# Substitutions in a minibinder against a Bacillus Abi-alpha family protein

The target is an Abi-alpha family protein from Bacillus paramycoides.

Target sequence: MIKQLSSLDATNLNLFKATPRYPIVQYDYRASTGTAPCKTNLFLENPDSIDINLNATSMSNLSRLGLVSISYETGLNDDELYKKYFEHPYRDSKKKC

Starting binder sequence: NSPPNSSPKNGYHPVAIESPGKVDRALAEYRRDVIADMRSLVKYLKKQGVSRSRRKRIIRILAREGAIDLSESEIDRIVN

Predicted structure:
């Protein structure tokens, strides 16, 4: 039987049992050789996982499975929720397409 | 309303992520699948003569790696 969720996916999804919405930053970047921007999801709300690349992959997998939804139009209206995202060293653009 | 900090890096979009309430079912299915894999492994370990004590240790490790909580009674049922 093919498993659809990793253990990280389960940990991330479990956050939503208590709170249905969390801040996330969607980050567009330009691949060094590409003509279209690539996207990644910076998610910093899991206290048990600090690996941002693994969490970005997890958010993409959960979204593909229809278990979470990311909205460009409905950000949380509190700048303090996003402060740690702006201060995170990942902000530097990288080629990852 | 406009994004709180719309000017910094190219393509930096503060947004929200939400889950519409399938969480409990999805997590229950995940837990069931992890336990089913554990039961299959125990069947093999018993055929190989691995002691009950060692089978319990292995199951505790796998529960930690799989991010599920198992009670001692659940562990006992799995390793039998």
């Amino acid at each position: 039987m093919i498993k659809q969720l990793s253990s990280l996916d389960a940990t991330n999804l479990n956050l939503f049992k208590a709170t249905p919405r969390y801040p996330i930053v969607q980050y567009d970047y330009r691949a060094s050789t590409g003509t279209a921007p690539c996207k990644t999801n910076l998610f910093l709300e899991n206290p048990d996982s600090i690996d941002i690349n693994l969490n970005a992959t997890s958010m993409s997998n959960l979204s593909r499975l229809g278990l979470v939804s990311i909205s460009y139009e409905t950000g949380l209206n509190d700048d303090e929720l996003y402060k740690k995202y702006f201060e995170h060293p990942y902000r530097d653009s990288k080629k990852k397409c | 309303n406009s994004p709180p900090n719309s000017s910094p890096k190219n393509g930096y979009h503060p947004v929200a992520i939400e889950s519409p309430g399938k969480v409990d079912r999805a997590l229950a299915e995940y837990r069931r699948d992890v336990i089913a894999d554990m039961r299959s492994l125990v069947k093999y370990l018993k055929k190989q003569g691995v002691s009950r004590s060692r089978r319990k240790r292995i199951i505790r490790i796998l529960a930690r790696e799989g991010a599920i909580d198992l009670s001692e009674s659940e562990i006992d049922r799995i390793v039998n």

All structures and binding outcomes here are predictions from computer models, not measurements.

## 1. Y12F+V15T

Binder Tyr12 lies among target aromatics and hydrogen-bonds to the backbone of target Phe86, while binder Val15 touches target Ile24, Ser71 and Tyr72. The predicted effect is neutral, and the starting sequence remains the working design. Binder Phe12 loses the hydrogen bond but keeps its aromatic neighbours, and Thr15 adds a bond to the backbone of target Ile24, so loss and gain may cancel.

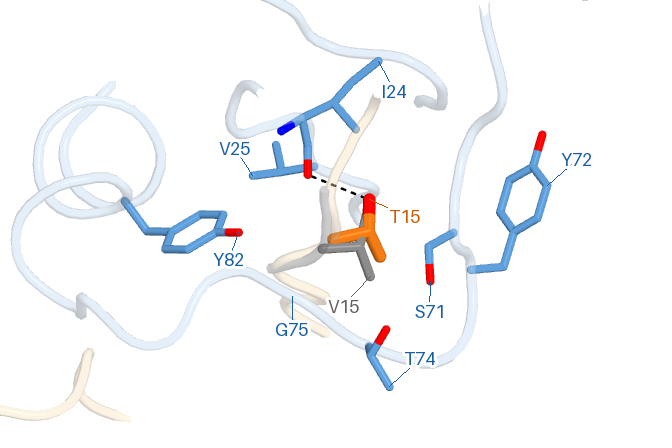
V15T, with the old side chain gray, the new one orange, and target residues including Ile24, Ser71 and Tyr72 blue. Throughout, dashed lines are the polar contacts of just the one model drawn; the text goes by what most predictions agree on, which may be fewer bonds.

## 2. A26L+D33H

On the binder's first helix, Ala26 rests against target Leu67, and Asp33 grazes target Met1 and Lys3. The predicted effect is strongly negative. Binder Leu26 additionally reaches target Leu13, and His33 meets target Lys3. These contacts do not explain the loss, though extra bulk may disturb the seating of the helix.

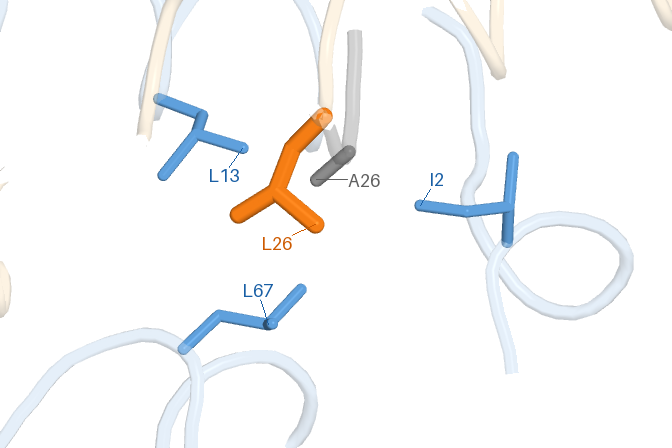
A26L beside target Leu13 and Leu67.

## 3. P4N+K9E+N10R+A16L

Binder loop residues Pro4, Lys9 and Asn10 make little or no contact, whereas Ala16 pairs with the backbone of target Ser71 and touches Leu76. Together the substitutions have a negative predicted effect. Binder Leu16 gains contacts with target Arg21 and Thr74, so the cost may lie in the loop, where the new arginine approaches the like charges of target Arg30 and Arg91.

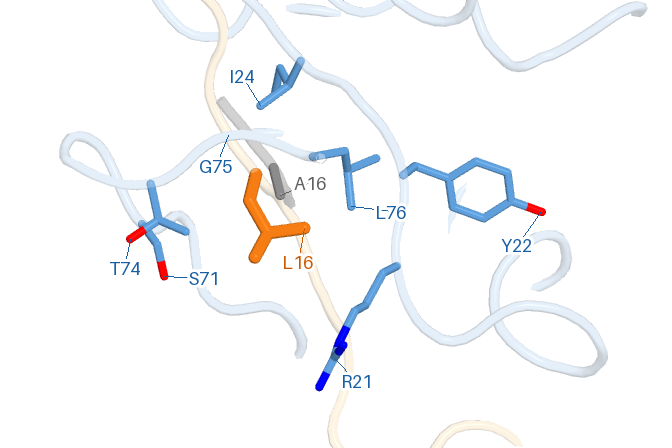
A16L near target Arg21, Thr74 and Leu76.

## 4. E18M+Y30L

Binder Glu18 forms a salt bridge with target Arg21, and binder Tyr30 leans on target Leu5 and Ala10. The predicted effect is strongly negative, and the variant cannot be placed reliably on the target. Losing the charge pair, the aromatic ring or both could be responsible.

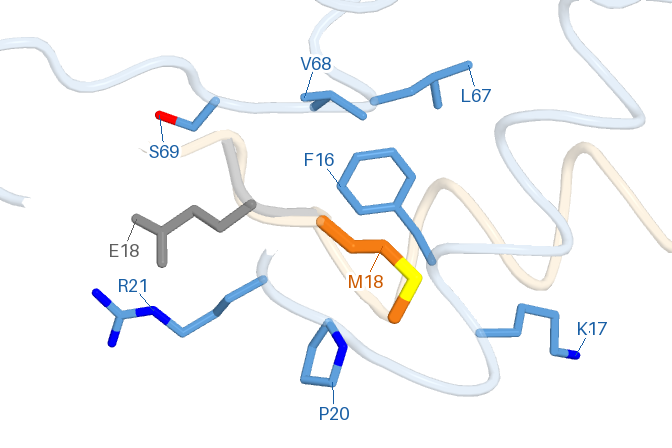
E18M with target Pro20, Arg21 and Ser69.

## 5. H13V+Y30N

Binder His13 lies against target Gln26 and hydrogen-bonds to Asp28, while binder Tyr30 covers target Leu5 and Ala10. This pair has a strongly negative predicted effect, with no dependable bound arrangement. A small, polar asparagine is probably poor cover for that nonpolar patch, but the valine may contribute too.

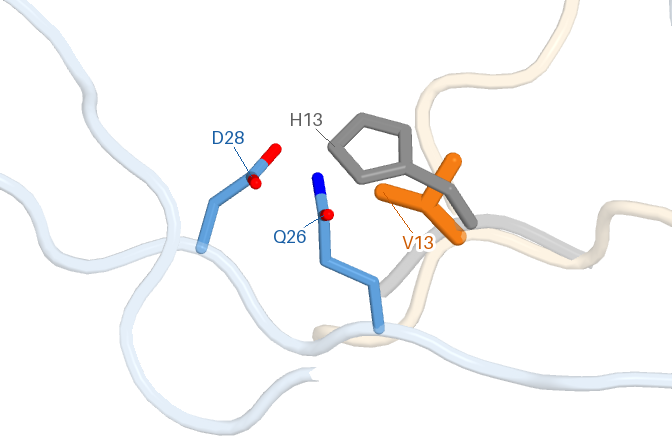
H13V beside target Gln26 and Asp28.

## 6. E18W+A26V+Y30H+D33E

These substitutions alter binder Glu18, the partner of target Arg21, and the helix face that meets target Leu67, Leu5, Ala10 and, faintly, Lys3. Their predicted effect is strongly negative. No trustworthy complex emerges, so the lost salt bridge cannot be separated from the reshaped helix as a cause.

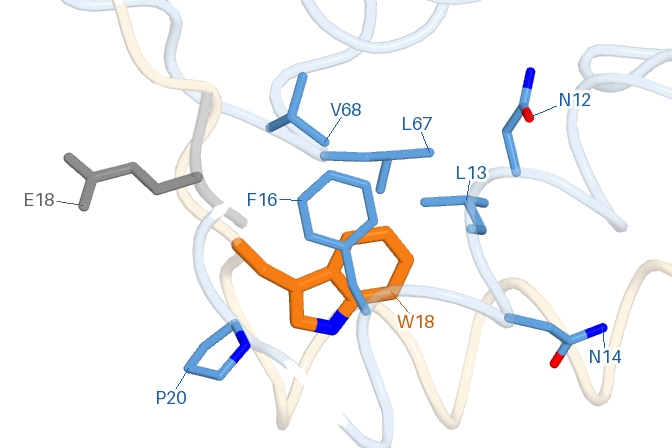
E18W with target Phe16, Pro20 and Leu67.

## 7. N1Q+H13V+D24P+A26L

Binder Asn1 has no lasting contact, while His13 engages target Gln26 and Asp28. In the binder helix, Asp24 brushes target Lys17 and Ala26 meets target Leu67. The predicted effect is strongly negative, leaving the binder's placement uncertain. Proline lacks the backbone hydrogen-bond donor a helix needs and is a plausible cause, although H13V and A26L also occur in earlier unfavorable variants.

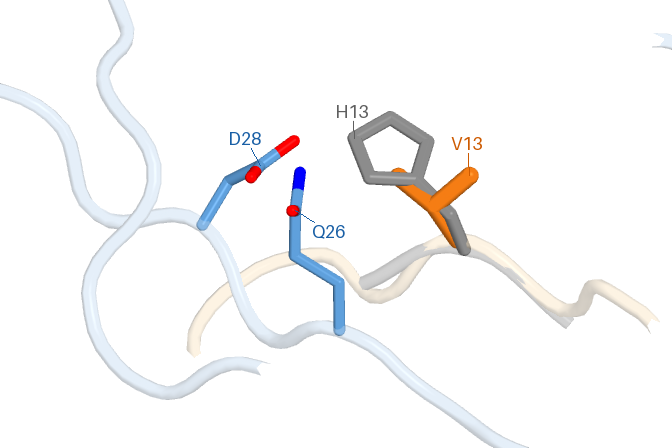
H13V with target Gln26 and Asp28.

## 8. S6A+H13K+I17V+P20Q

Binder Ile17 occupies a hydrophobic pocket formed by target Phe16, Tyr22, Ile24, Phe43, Met59, Val68 and Ile70. Of the other binder residues, Ser6 has no steady partner, His13 bonds to target Asp28, and Pro20 skims target Leu67. The predicted effect is positive, and this variant becomes the working design.

Binder Val17 keeps the pocket contacts, while Lys13 retains only backbone pairing with target Gln26. Binder Gln20 now lies along target Gly66 to Ser69 and forms a backbone hydrogen bond with Leu67, as binder Ser19 loses its own bond there. Replacing proline frees a backbone amide, which may explain the gain, but no variant isolates it.

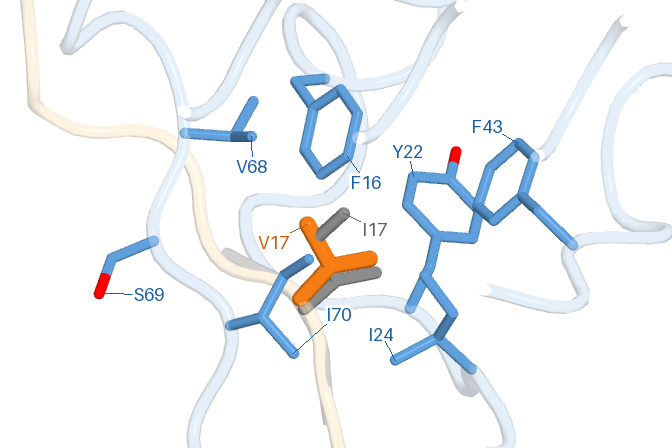
I17V among target Phe16, Tyr22, Ile24, Phe43 and Ile70.

## 9. V15P+D33A

Binder Val15 pairs with the backbone of target Ile24, and binder Asp33 lightly touches the target's N-terminus. Here the predicted effect is negative. Binder Pro15 preserves the pairing, but nearby Tyr12 loses contact with target Val25, Tyr27 and Arg91, suggesting that the rigid ring distorts the strand.

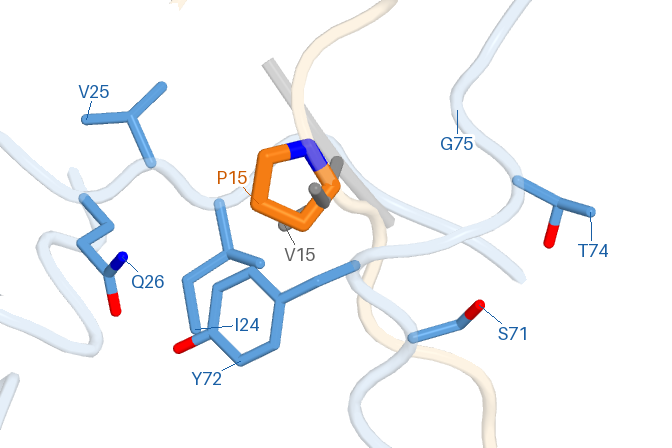
V15P near target Ile24, Val25 and Tyr72.

## 10. D33N+E65T

Binder Asp33 sits at the fringe near target Met1 and Ile2, and binder Glu65 bonds through its backbone to target Ser7. The predicted effect is negligible, and neither substitution is kept. Binder Asn33 only grazes target Lys3, while Thr65 retains the bond, presumably because it does not involve the side chain.

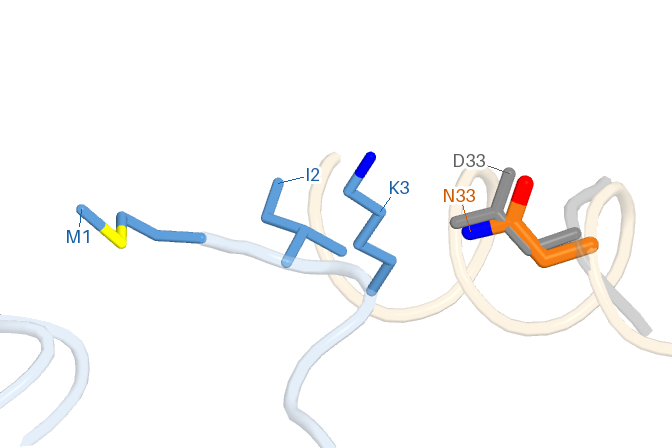
D33N beside target Met1, Ile2 and Lys3.

## 11. K22R+D24Y+E29L+E65Y

Binder Lys22 touches target Leu67, and Glu65 bonds to target Ser7. Binder Asp24 and Glu29 make glancing contact with target Lys17 and Ile2, respectively. The combination has a strongly negative predicted effect and yields no reliable complex. Exchanging acidic helix residues for bulky uncharged ones may upset the binder's fold or charge balance.

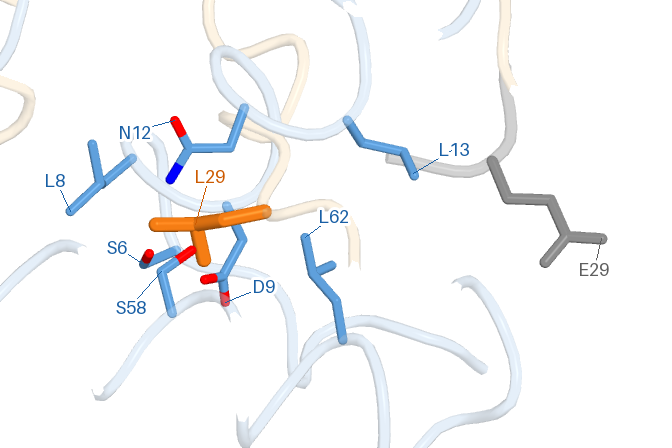
E29L, with the variant laid onto the earlier design's pose, alongside target Leu8, Asp9 and Leu13.

## 12. A16L+K22G+D37N+E65D

Binder Ala16, Lys22 and Glu65 contact target Leu76, Leu67 and Ser7, respectively, while binder Asp37 currently has no steady partner. The predicted effect is neutral, so the working design stands. Binder Leu16 adds backbone pairing with target Thr74, Gly22 nearly loses target Leu67, and Asp65 keeps its bond. Gains on the strand may offset losses on the helix.

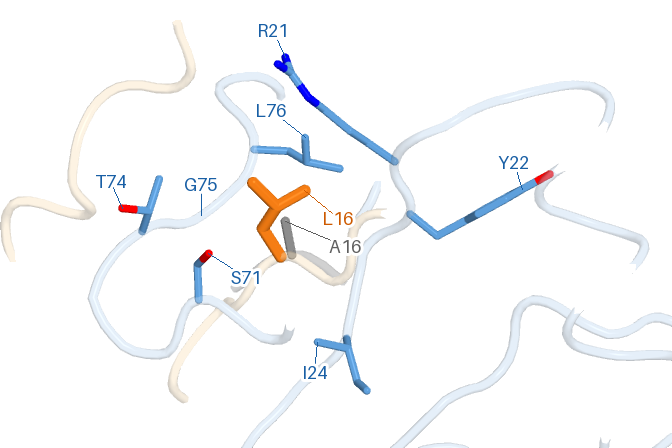
A16L beside target Ser71, Thr74 and Leu76.

## 13. K13H+Y30Q

Binder Lys13 pairs with the backbone of target Gln26, and binder Tyr30 covers target Leu5 and Ala10. A strongly negative predicted effect follows. Binder His13 regains its bond to target Asp28 and Gln30 keeps the tyrosine's neighbours, so the contacts offer no clear explanation. The other losses involving binder position 30 point toward the missing tyrosine.

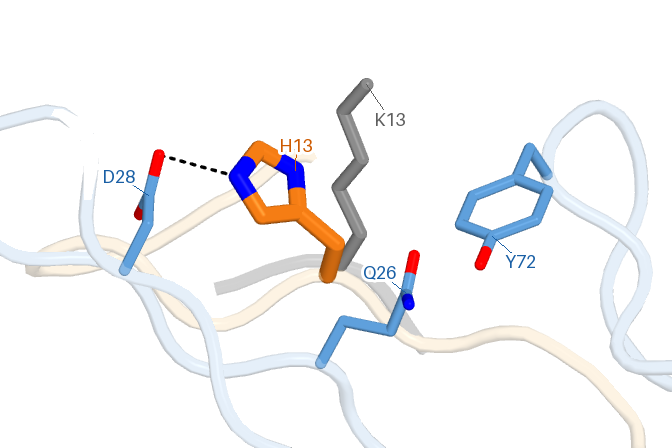
K13H with target Gln26, Asp28 and Tyr72.

## 14. V17I+E18D+Y30H+D33S

In the binder, Val17 fills the pocket, Glu18 touches target Arg21, Tyr30 meets target Leu5 and Ala10, and Asp33 is peripheral. The predicted effect is strongly negative. Most contacts survive, and binder Asp18 forms a salt bridge with target Arg21. Histidine may be too small and polar to replace the tyrosine, though the other substitutions could share the blame.

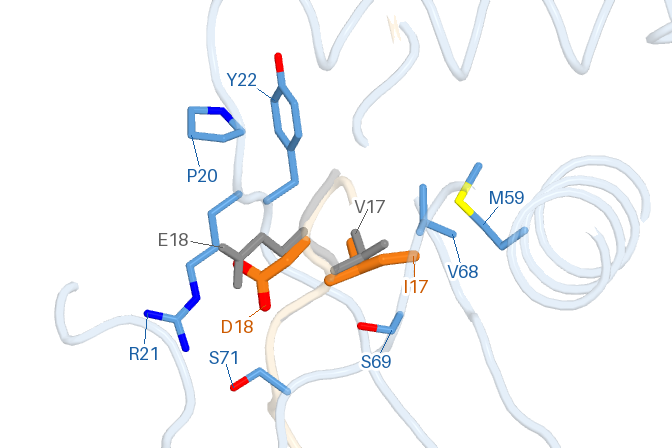
V17I+E18D near target Arg21, Tyr22 and Val68.

## 15. K13R+V17I

Binder Lys13 and Val17 pair with the backbones of target Gln26 and Tyr22, with the valine side chain in the pocket. The predicted effect is neutral, and the variant is set aside. Contacts are unchanged, suggesting that the pocket accepts either branched residue and that V17I is an unlikely cause of the preceding loss.

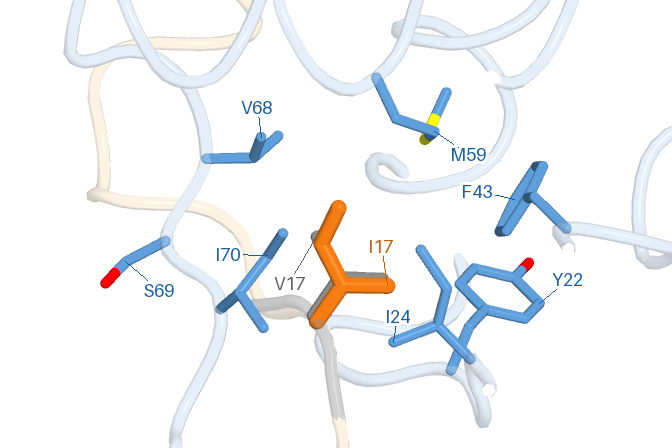
V17I among target Tyr22, Phe43, Met59 and Ile70.

## 16. P4V+P14Y

Binder Pro4 has no regular contact, while Pro14, in the strand, touches target Tyr82 and Phe86. The predicted effect is positive, and both substitutions enter the working design.

The binder strand slips along the target by two residues, so its Val15 takes the pocket from Val17. Binder Tyr14 assumes the former place of Ala16, pairing with target Ser71 and spreading over target Arg21, Thr74, Gly75 and Leu76. Binder Tyr12 leaves target Val25, Tyr27 and Phe86 for Gly75 and Tyr82. Because side chains alternate along a strand, such a shift preserves which way each one faces. A free backbone amide and a broad ring at binder position 14 probably favor this new register.

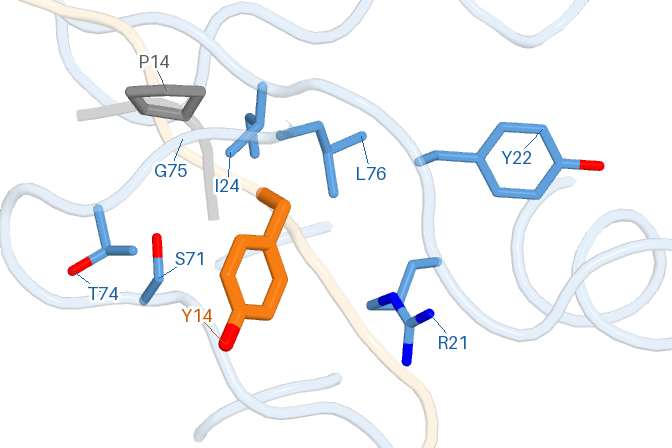
P14Y, with the old binder laid onto the new pose, near target Arg21, Ser71 and Leu76.

## 17. Y14P+V15L

Binder Tyr14 pairs with target Ser71 and covers the adjoining loop, and binder Val15 holds the pocket. The predicted effect is neutral, leaving the working design in place. The strand returns to its earlier register, with binder Pro14 against target Tyr82 and Leu15 against target Ile24 and Tyr72. Having this alternative may cushion the substitutions.

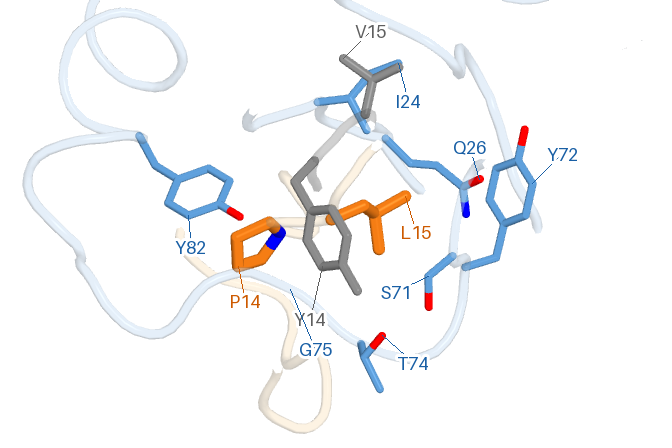
Y14P+V15L, with the old binder laid onto the new pose, near target Ile24, Tyr72 and Tyr82.

## 18. Y14Q+V15N

Polar amides replace binder Tyr14, beside target Ser71, and binder Val15, in the pocket. The predicted effect is again neutral, and neither is carried forward. The earlier register reappears, placing binder Gln14 by target Tyr82 and Asn15 by target Ile24 and Tyr72. This probably avoids burying asparagine in the pocket, though the contacts do not explain why the return costs so little.

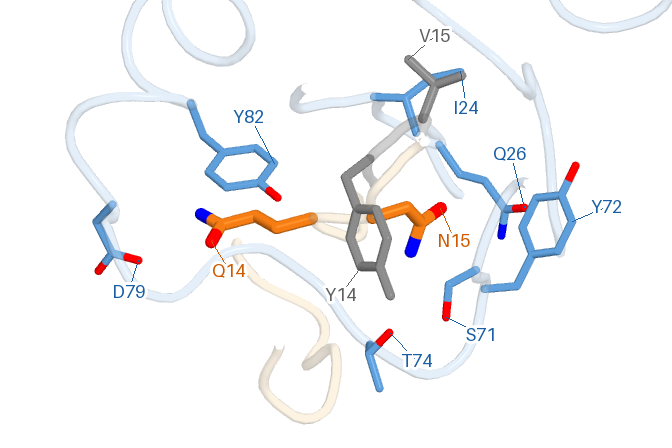
Y14Q+V15N, with the old binder laid onto the new pose, near target Ile24, Tyr72 and Tyr82.

## The final design and what the target favors

The best design is variant 16, which carries P4V+S6A+H13K+P14Y+I17V+P20Q. Its predicted binding is far better than that of the starting design, and its interface is modelled with confidence.

Final binder sequence: NSPVNASPKNGYKYVAVESQGKVDRALAEYRRDVIADMRSLVKYLKKQGVSRSRRKRIIRILAREGAIDLSESEIDRIVN

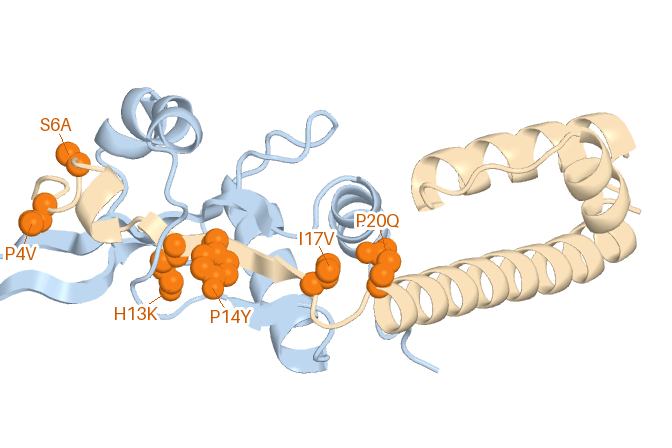
The whole final complex, with the target pale blue, the binder pale orange and side chains that differ from the start as orange spheres.

The predictions favor an extended segment, binder residues 11 to 18, whose backbone pairs with target Tyr22, Ile24 and Gln26 on one side and Ser69 and Ser71 on the other. A branched hydrophobic residue belongs in the pocket around target Phe16 and Phe43. Binder Val15 serves in the final register, and valine or isoleucine at position 17 in the earlier one. Binder Tyr14 suits the target loop from Thr74 to Leu76, although it is replaceable when the strand shifts back. Removing proline at binder positions 14 and 20 accompanies the gains, while introducing it at 15 or 24 accompanies losses.

On the binder helix, the predictions favor Tyr30 over target Leu5 and Ala10, a small Ala26 against target Leu67, and the nonpolar Val23 and Leu27, never varied, by target Leu13. Every variant that replaces binder Tyr30 or enlarges Ala26 fares much worse, as does every one that replaces Glu18, though none of these substitutions is tested alone. They are best avoided, as is exchanging several acidic helix residues for bulky uncharged ones at once.